Engineer: The target is a DUF3408 domain-containing protein from Bacteroidales, possibly just one domain of it: MTDNTNVNHSDQTRFREVYLRKRDTSQFNRRFSEIGIEPQFVQAIRRMLLSEQCQPCYVRDVINNILENFFMSNKDIIDSIK

The starting antibody Fv, numbered sequentially along each chain, is: VH: EVQLVQSGAEVKEPGSSVKVSCKASGGSFRWRGISWVRQAPGQGLEWMGVIYTIFRRTNYAQKFQGRVTITADESTTTVYMELSSLRSDDTALYYCARAERHYDSAIGGTYRLDPWGQGTLVTVSS VL: AIRMTQSPSSLSASVGDRVTITCRASQSIGKYLNWYQQKPGKAPKVLIYGASNLQSGVPSRFSGSGSGTDFTLTISRLQPEDFATYYCQQDLIREYSFGGGTKVEIK

Modelled complex:
Amino acid sequence: MTDNTNVNHSDQTRFREVYLRKRDTSQFNRRFSEIGIEPQFVQAIRRMLLSEQCQPCYVRDVINNILENFFMSNKDIIDSIK
Amino acid sequence: EVQLVQSGAEVKEPGSSVKVSCKASGGSFRWRGISWVRQAPGQGLEWMGVIYTIFRRTNYAQKFQGRVTITADESTTTVYMELSSLRSDDTALYYCARAERHYDSAIGGTYRLDPWGQGTLVTVSS
Amino acid sequence: AIRMTQSPSSLSASVGDRVTITCRASQSIGKYLNWYQQKPGKAPKVLIYGASNLQSGVPSRFSGSGSGTDFTLTISRLQPEDFATYYCQQDLIREYSFGGGTKVEIK
């Protein structure tokens, strides 16, 4: 097994906390939008999820975690655009 | 500039529930995390939970799981924390605080608490 | 949850002294550590984030250092307005736990 040489253990933990968490869809599950996602991104996410030892989240969870982080991390700019 | 204004002090009986409000003003409510932290008299700070308002996603400290509920009302820009089955050791000053990321990437970013509300004293009489 | 241990629990110092407060995490948290100051009757305010970054508006006599499990807050020249309780907090893993606090008393 290749350990992630040069990757900080705490950064791996933060990555899992932000991106690799299962989402509770009961609150937001009125409708999902259907959009095209380039297949190489979906494939890369699937490979990553296969290697995880914690309870896996779905590709949909990862994509929505990425989107949430984008909005949370860019709040001031996004608010200025309206 | 964001300001957080909390509801007034409450005196409660054991076994009852309390619901504390935290109204955000002066900024956008939409993309915010609001955390709740309590402080018992003469004691330290204790993290209770967070809500991310646009998604109403919540996370609670294990100690409070099952007794705490954090909710948000975007139309009034208000977050609520409800603590049920109160007991005397729940007597504390309850703070809300904005817990949100800056423009940093997720890796290396901070969830520091800034700003804080003024606090709400909840006294559980015996 | 990650346990945060602060020391000392209290200290007394004179104006002008160099004050050092330590915080230890029960597991490595990298640099995911914040420091807060709380004056009596007031809400806490952030001083340091990311272990060593000074929050805007905080005097430069405050500094933070450390990574992994051991962290230090330093006040290089203690001022009368620095009478307060100081808390560390990890923000790596929910539940974003606080240390027990360090009360700084001015002689």

Analyst: All structures and binding changes here are computed predictions rather than measurements.

Engineer: What happens with heavy Y111→E / light I93→T?

Analyst: The pair is expected to enhance affinity and becomes the incumbent. Heavy Y111 in CDR-H3 rests against target R14, whereas the glutamate only grazes target M72. In CDR-L3, light 93 moves its packing from target T13 to E17. Heavy I107 and light L92 gain backbone hydrogen bonds to target R14, while bonds to target D11 and D79 are lost. The benefit may come from this resettling, and neither mutation can take the credit alone.

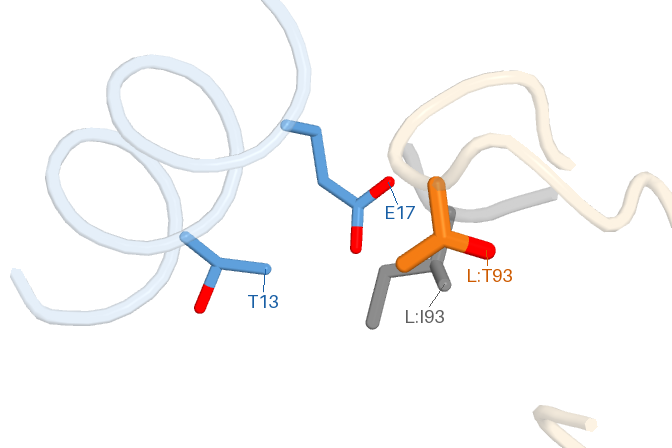
Light I93→T beside target T13 and E17, with the old side chain gray, the new one orange and target residues blue. Throughout, dashed lines are the polar contacts of just the one model drawn; the text follows the consensus of the predictions, so the two can differ.

Engineer: How about heavy H102→T?

Analyst: Predicted affinity is essentially unchanged, so the incumbent stays. This CDR-H3 histidine only brushes target S73 and K75, and threonine makes no lasting contact. Light Y32 regains its hydrogen bond to target D11, without a net benefit.

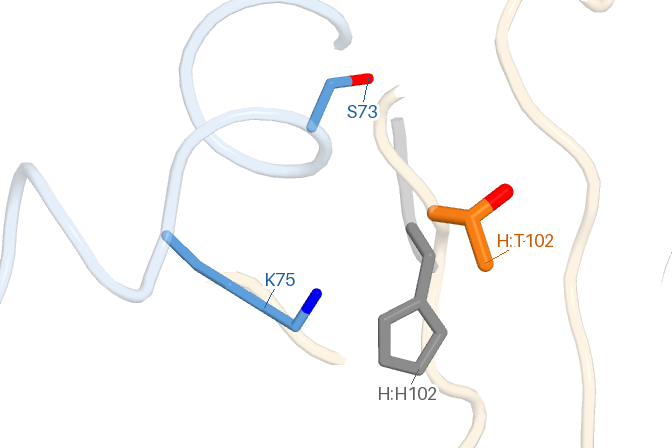
Heavy H102→T with target S73 and K75.

Engineer: What does heavy F55→L / light L92→A do?

Analyst: It is predicted to destabilize the complex severely, and is dropped. In the incumbent, heavy F55 in CDR-H2 lies against target E68 and M72, and light L92 covers target S10, T13 and R14. Shrinking both plausibly removes packing from two separate patches, but the variant has no reliable binding pose to confirm that.

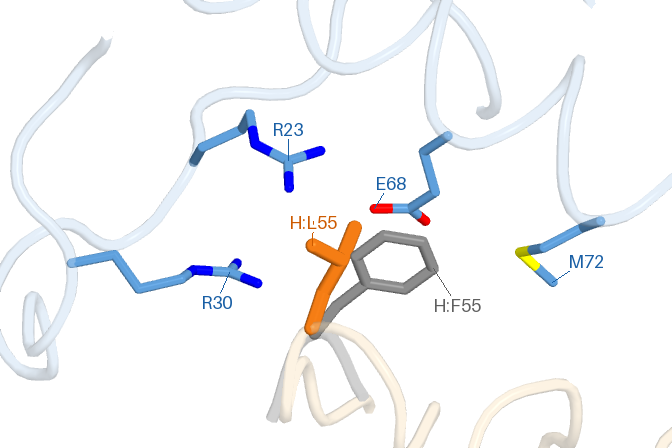
Heavy F55→L, overlaid on the incumbent's pose, with target R23, R30, E68 and M72.

Engineer: And heavy E100→Q on its own?

Analyst: That is expected to reduce affinity, so the glutamate stays. Heavy E100 in CDR-H3 packs against target K75 and forms a salt bridge with it. Glutamine has nearly the same shape but no charge, which suggests that the charge matters, although the variant's placement is uncertain.

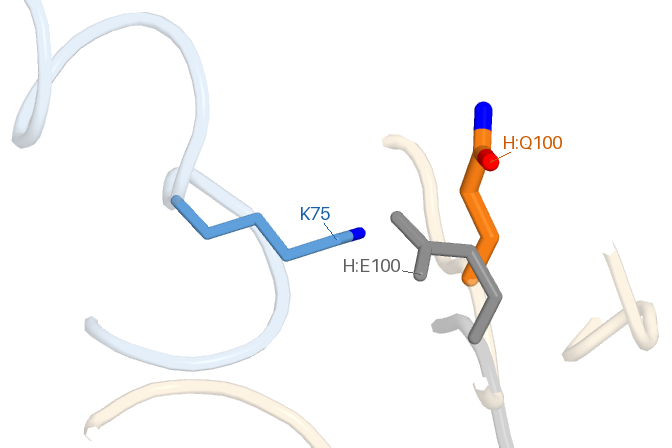
Heavy E100→Q with target K75.

Engineer: What about heavy G108→Y / light G30→Y?

Analyst: The two tyrosines are predicted to destabilize the complex, and neither is kept. Heavy G108 in CDR-H3 skims target R14, V18, Y19, N69 and S73, while light G30 in CDR-L1 hydrogen-bonds to target S10 through its backbone. Large rings could crowd either site or restrict backbone shapes that glycine allows. With no dependable pose, that remains an inference.

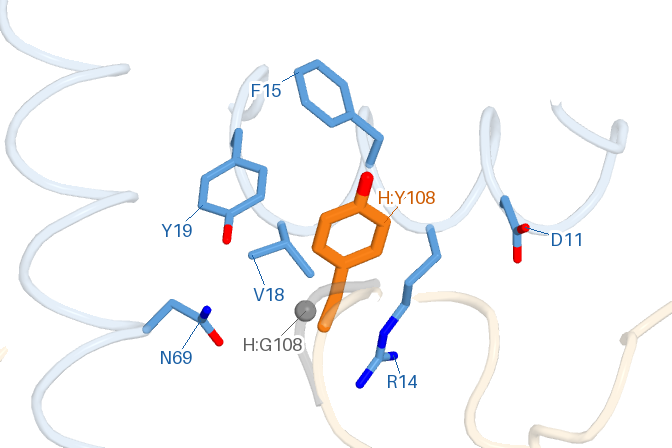
Heavy G108→Y with target D11, R14, F15, V18, Y19 and N69.

Engineer: How does heavy R32→N / heavy G108→Q fare?

Analyst: It is expected to reduce affinity, leaving the incumbent in place. Heavy R32 in CDR-H1 sits near the like charge of target K75 but also forms a salt bridge with target D76. Asparagine keeps the packing against K75 and gives up the bridge. Heavy Q108 reaches target D11, while neighboring heavy I107 loses both its D11 contact and its backbone bond to target R14, so the new side chain may be displacing the loop.

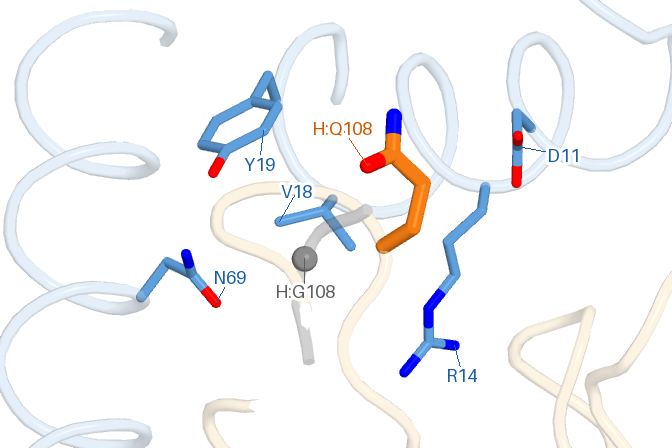
Heavy G108→Q with target D11, R14, V18, Y19 and N69.

Engineer: Suppose the design carries heavy I107→R / heavy G108→L / light Y32→Q / light D91→Y.

Analyst: Together they are predicted to destabilize the complex, and the design is set aside. Heavy R107 forms a salt bridge with target D11 but gives up the isoleucine's packing on target R14 and F15, which heavy L108 takes over. Light Q32 loses the tyrosine's contact with R14, while light Y91 adds one, and heavy E111 gains a salt bridge there. These mixed gains and losses do not reveal which mutation is costly.

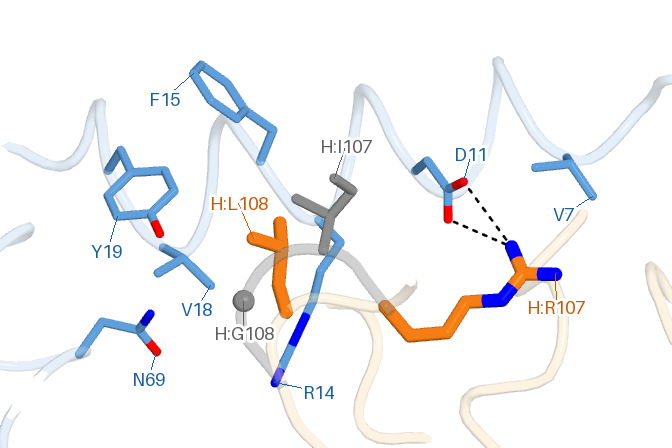
Heavy G108→L / heavy I107→R with target V7, D11, R14, F15, V18, Y19 and N69.

Engineer: What of heavy R32→K / heavy I54→V / heavy T110→I / light Y32→K?

Analyst: This set is expected to reduce affinity sharply and is not carried forward. Heavy I54 and T110 have little or no target contact, but heavy R32 bridges to target D76 and light Y32 leans on target R14. Swapping that ring for lysine could replace packing with repulsion. No trustworthy pose emerges, so the cause stays open.

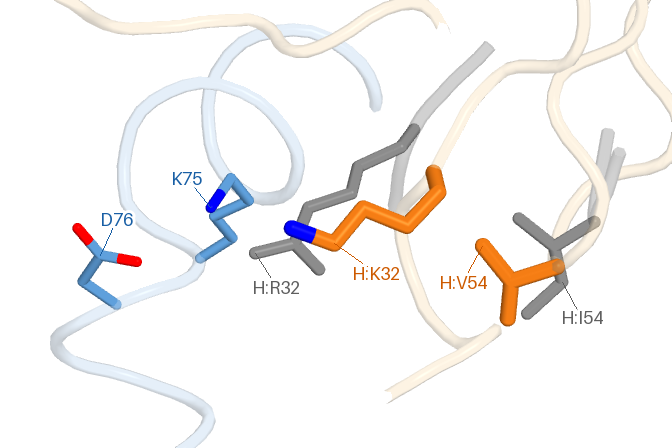
Heavy R32→K / heavy I54→V with target K75 and D76.

Engineer: And heavy R32→Q / heavy R101→S?

Analyst: The pair is predicted to destabilize the complex, so both arginines stay. Glutamine loses the bridge to target D76. Serine at heavy 101 in CDR-H3 still touches target M72, but lacks the arginine's hydrogen bond to target N69 and backbone bond to target K75. Heavy W31 also loses its bond to target D79. Removing positive charges near target K75 and R14 apparently does not repay these losses.

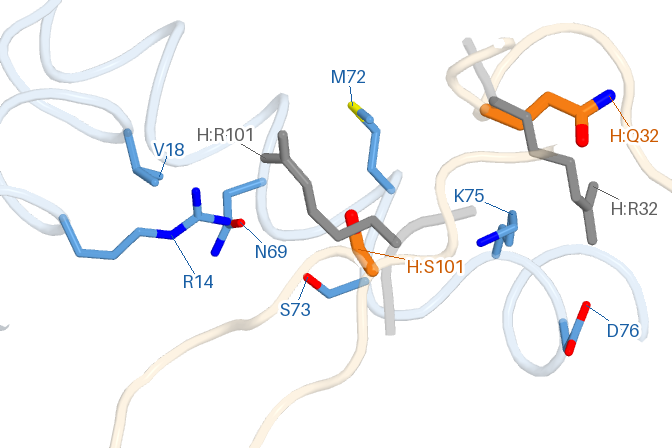
Heavy R101→S / heavy R32→Q with target R14, V18, N69, M72, S73, K75 and D76.

Engineer: What does heavy S28→I / heavy E100→R give?

Analyst: It is expected to reduce affinity, and the incumbent holds. Heavy S28 in CDR-H1 has no persistent contact in the incumbent, whereas heavy E100 pairs with target K75. Reversing that charge is the likelier problem, consistent with the glutamine result, though the pose is uncertain and the isoleucine may contribute.

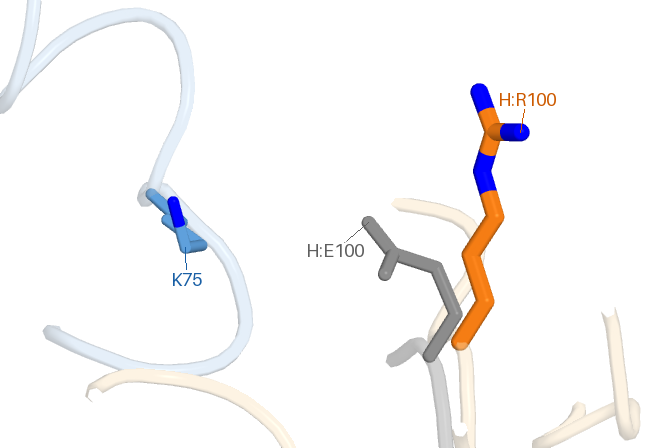
Heavy E100→R with target K75.

Engineer: What about light D91→Y alone?

Analyst: This mutation is expected to enhance affinity and gives a new incumbent. The CDR-L3 aspartate holds target R14 only through a backbone hydrogen bond in the previous incumbent. Tyrosine keeps that bond and adds packing, as suits an aromatic ring beside arginine. Heavy E111 gains a salt bridge to R14 and light Y32 bonds to target D11, apparently outweighing two lost backbone bonds to R14. A mutation from a losing combination can still help by itself.

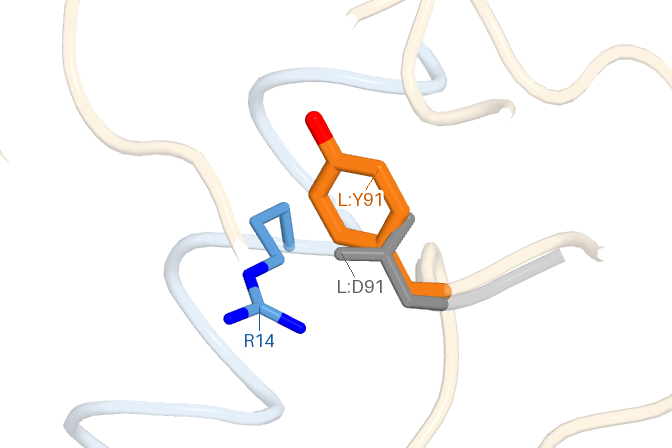
Light D91→Y with target R14.

Engineer: How does heavy T53→P / heavy R101→H / heavy D104→S / light L92→V compare?

Analyst: It is predicted to stabilize the complex, and all four join the incumbent. Heavy H101 loses the bond to target N69 but keeps the M72 packing and the K75 backbone bond, without holding a full positive charge near target R14. Light V92 preserves the leucine's contacts, and heavy 53 and 104 make no stable ones before or after. Heavy G108 and G109 gain backbone bonds to R14, and G108 also to N69. The loop may sit better, but no mutation is isolated.

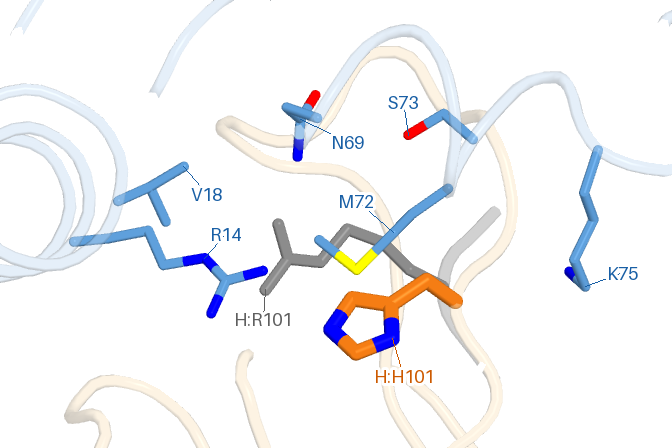
Heavy R101→H with target R14, V18, N69, M72, S73 and K75.

Engineer: And light Y91→I?

Analyst: Isoleucine is expected to reduce affinity, so tyrosine stays. The backbone bond to target R14 survives, but the packing goes, along with the heavy E111 salt bridge and the heavy G108 bond to R14. New CDR-H2 contacts do not compensate. Since tyrosine outperforms both aspartate and isoleucine, its ring probably matters more than hydrophobicity alone.

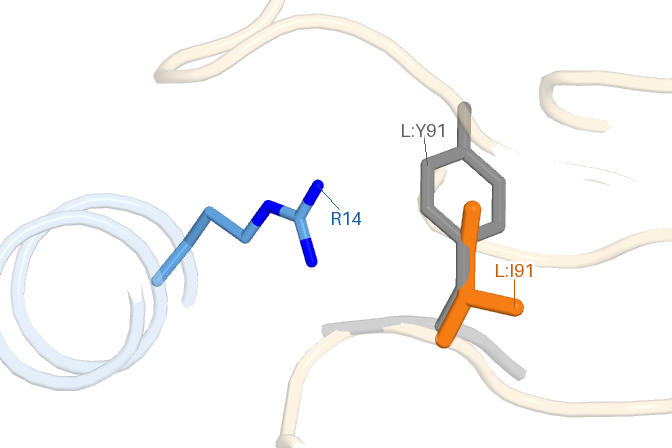
Light Y91→I with target R14.

Engineer: What happens with heavy I54→F / heavy R112→Y?

Analyst: The pair is predicted to stabilize the complex and becomes the incumbent. Neither position, in CDR-H2 and CDR-H3 respectively, makes a sustained target contact before or after. Neighboring heavy F55 gains a backbone bond to target R23 and packing on target F71, while heavy R32 loses its bridge to target D76. The effect may be indirect, through loop shape; the contacts do not settle it.

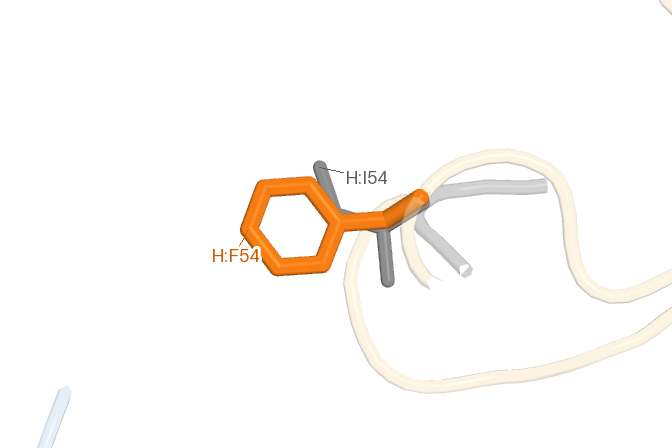
Heavy I54→F, with no target residue near enough to be drawn.

Engineer: What about heavy R57→W / heavy G109→D / light G30→Q / light Y32→R?

Analyst: It is expected to reduce affinity greatly, and none is kept. Tryptophan cannot replace the salt bridge from heavy R57 in CDR-H2 to target E68. Both glycines make backbone bonds, to target R14 and S10, and light Y32 bonds to target D11 while packing on R14. Any of these could be disrupted, and the pose is too uncertain to say which.

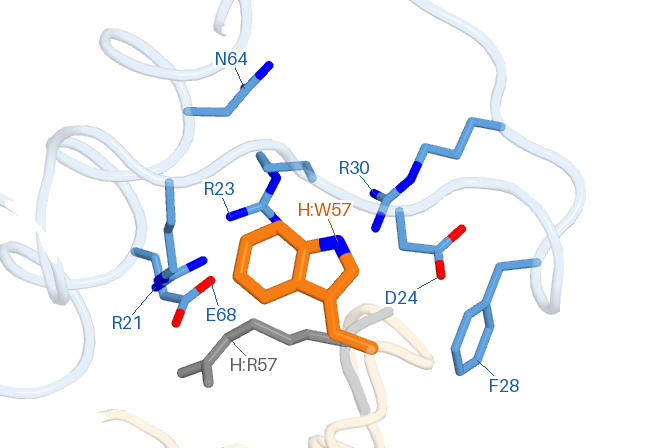
Heavy R57→W, overlaid on the incumbent's pose, with target R21, R23, D24, F28, R30, N64 and E68.

Engineer: And heavy G109→R / light T93→N?

Analyst: These are predicted to destabilize the complex strongly, so the incumbent stands. Heavy R109 reaches target N69 and M72, but trades the glycine's backbone bond to target R14 for a like charge beside it. Heavy I107 and H101 also lose contacts. Light N93 packs against target E17 as threonine does, making the arginine the likelier cause.

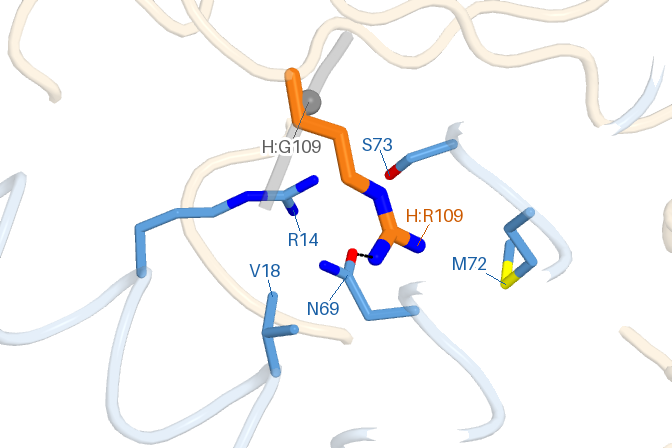
Heavy G109→R with target R14, V18, N69, M72 and S73.

Engineer: Which design is best overall?

Analyst: The one carrying heavy T53→P / I54→F / R101→H / D104→S / Y111→E / R112→Y and light D91→Y / L92→V / I93→T. It is expected to enhance affinity greatly over the start, with a confidently modelled interface. Its sequence is: VH: EVQLVQSGAEVKEPGSSVKVSCKASGGSFRWRGISWVRQAPGQGLEWMGVIYPFFRRTNYAQKFQGRVTITADESTTTVYMELSSLRSDDTALYYCARAEHHYSSAIGGTEYLDPWGQGTLVTVSS VL: AIRMTQSPSSLSASVGDRVTITCRASQSIGKYLNWYQQKPGKAPKVLIYGASNLQSGVPSRFSGSGSGTDFTLTISRLQPEDFATYYCQQYVTREYSFGGGTKVEIK

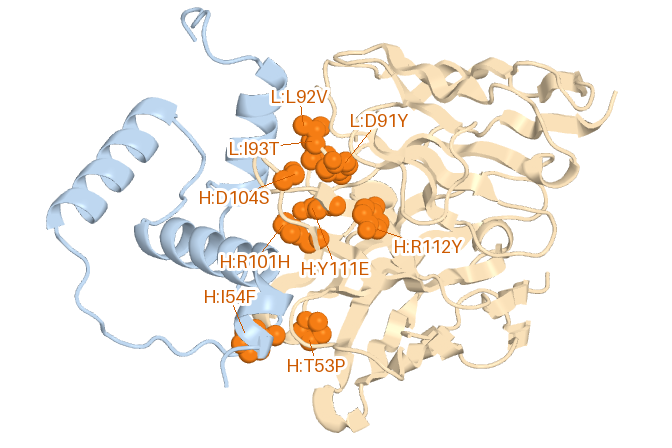
The final complex, with the target pale blue, the binder pale orange and side chains that differ from the start as orange spheres.

Engineer: What does this target want from a binder?

Analyst: The predictions favor surrounding target R14 with tyrosines at light 32 and 91, aliphatic packing from heavy I107 and light V92, an acid at heavy 111, and backbone bonds from glycines at heavy 108 and 109. Along target E68 to D79, they favor aromatics at heavy 31 and 55, histidine at heavy 101, and complementary charges: heavy E100 for target K75 and heavy R57 for target E68. Light R94 likewise pairs with target E17, though it is never varied.

They disfavor removing the charge at heavy 100 or the ring at light 91. On less direct evidence, from combined mutations, they also disfavor replacing heavy R32, shrinking heavy F55 and light 92 together, adding positive charge beside target R14, and putting side chains on heavy G108, heavy G109 or light G30.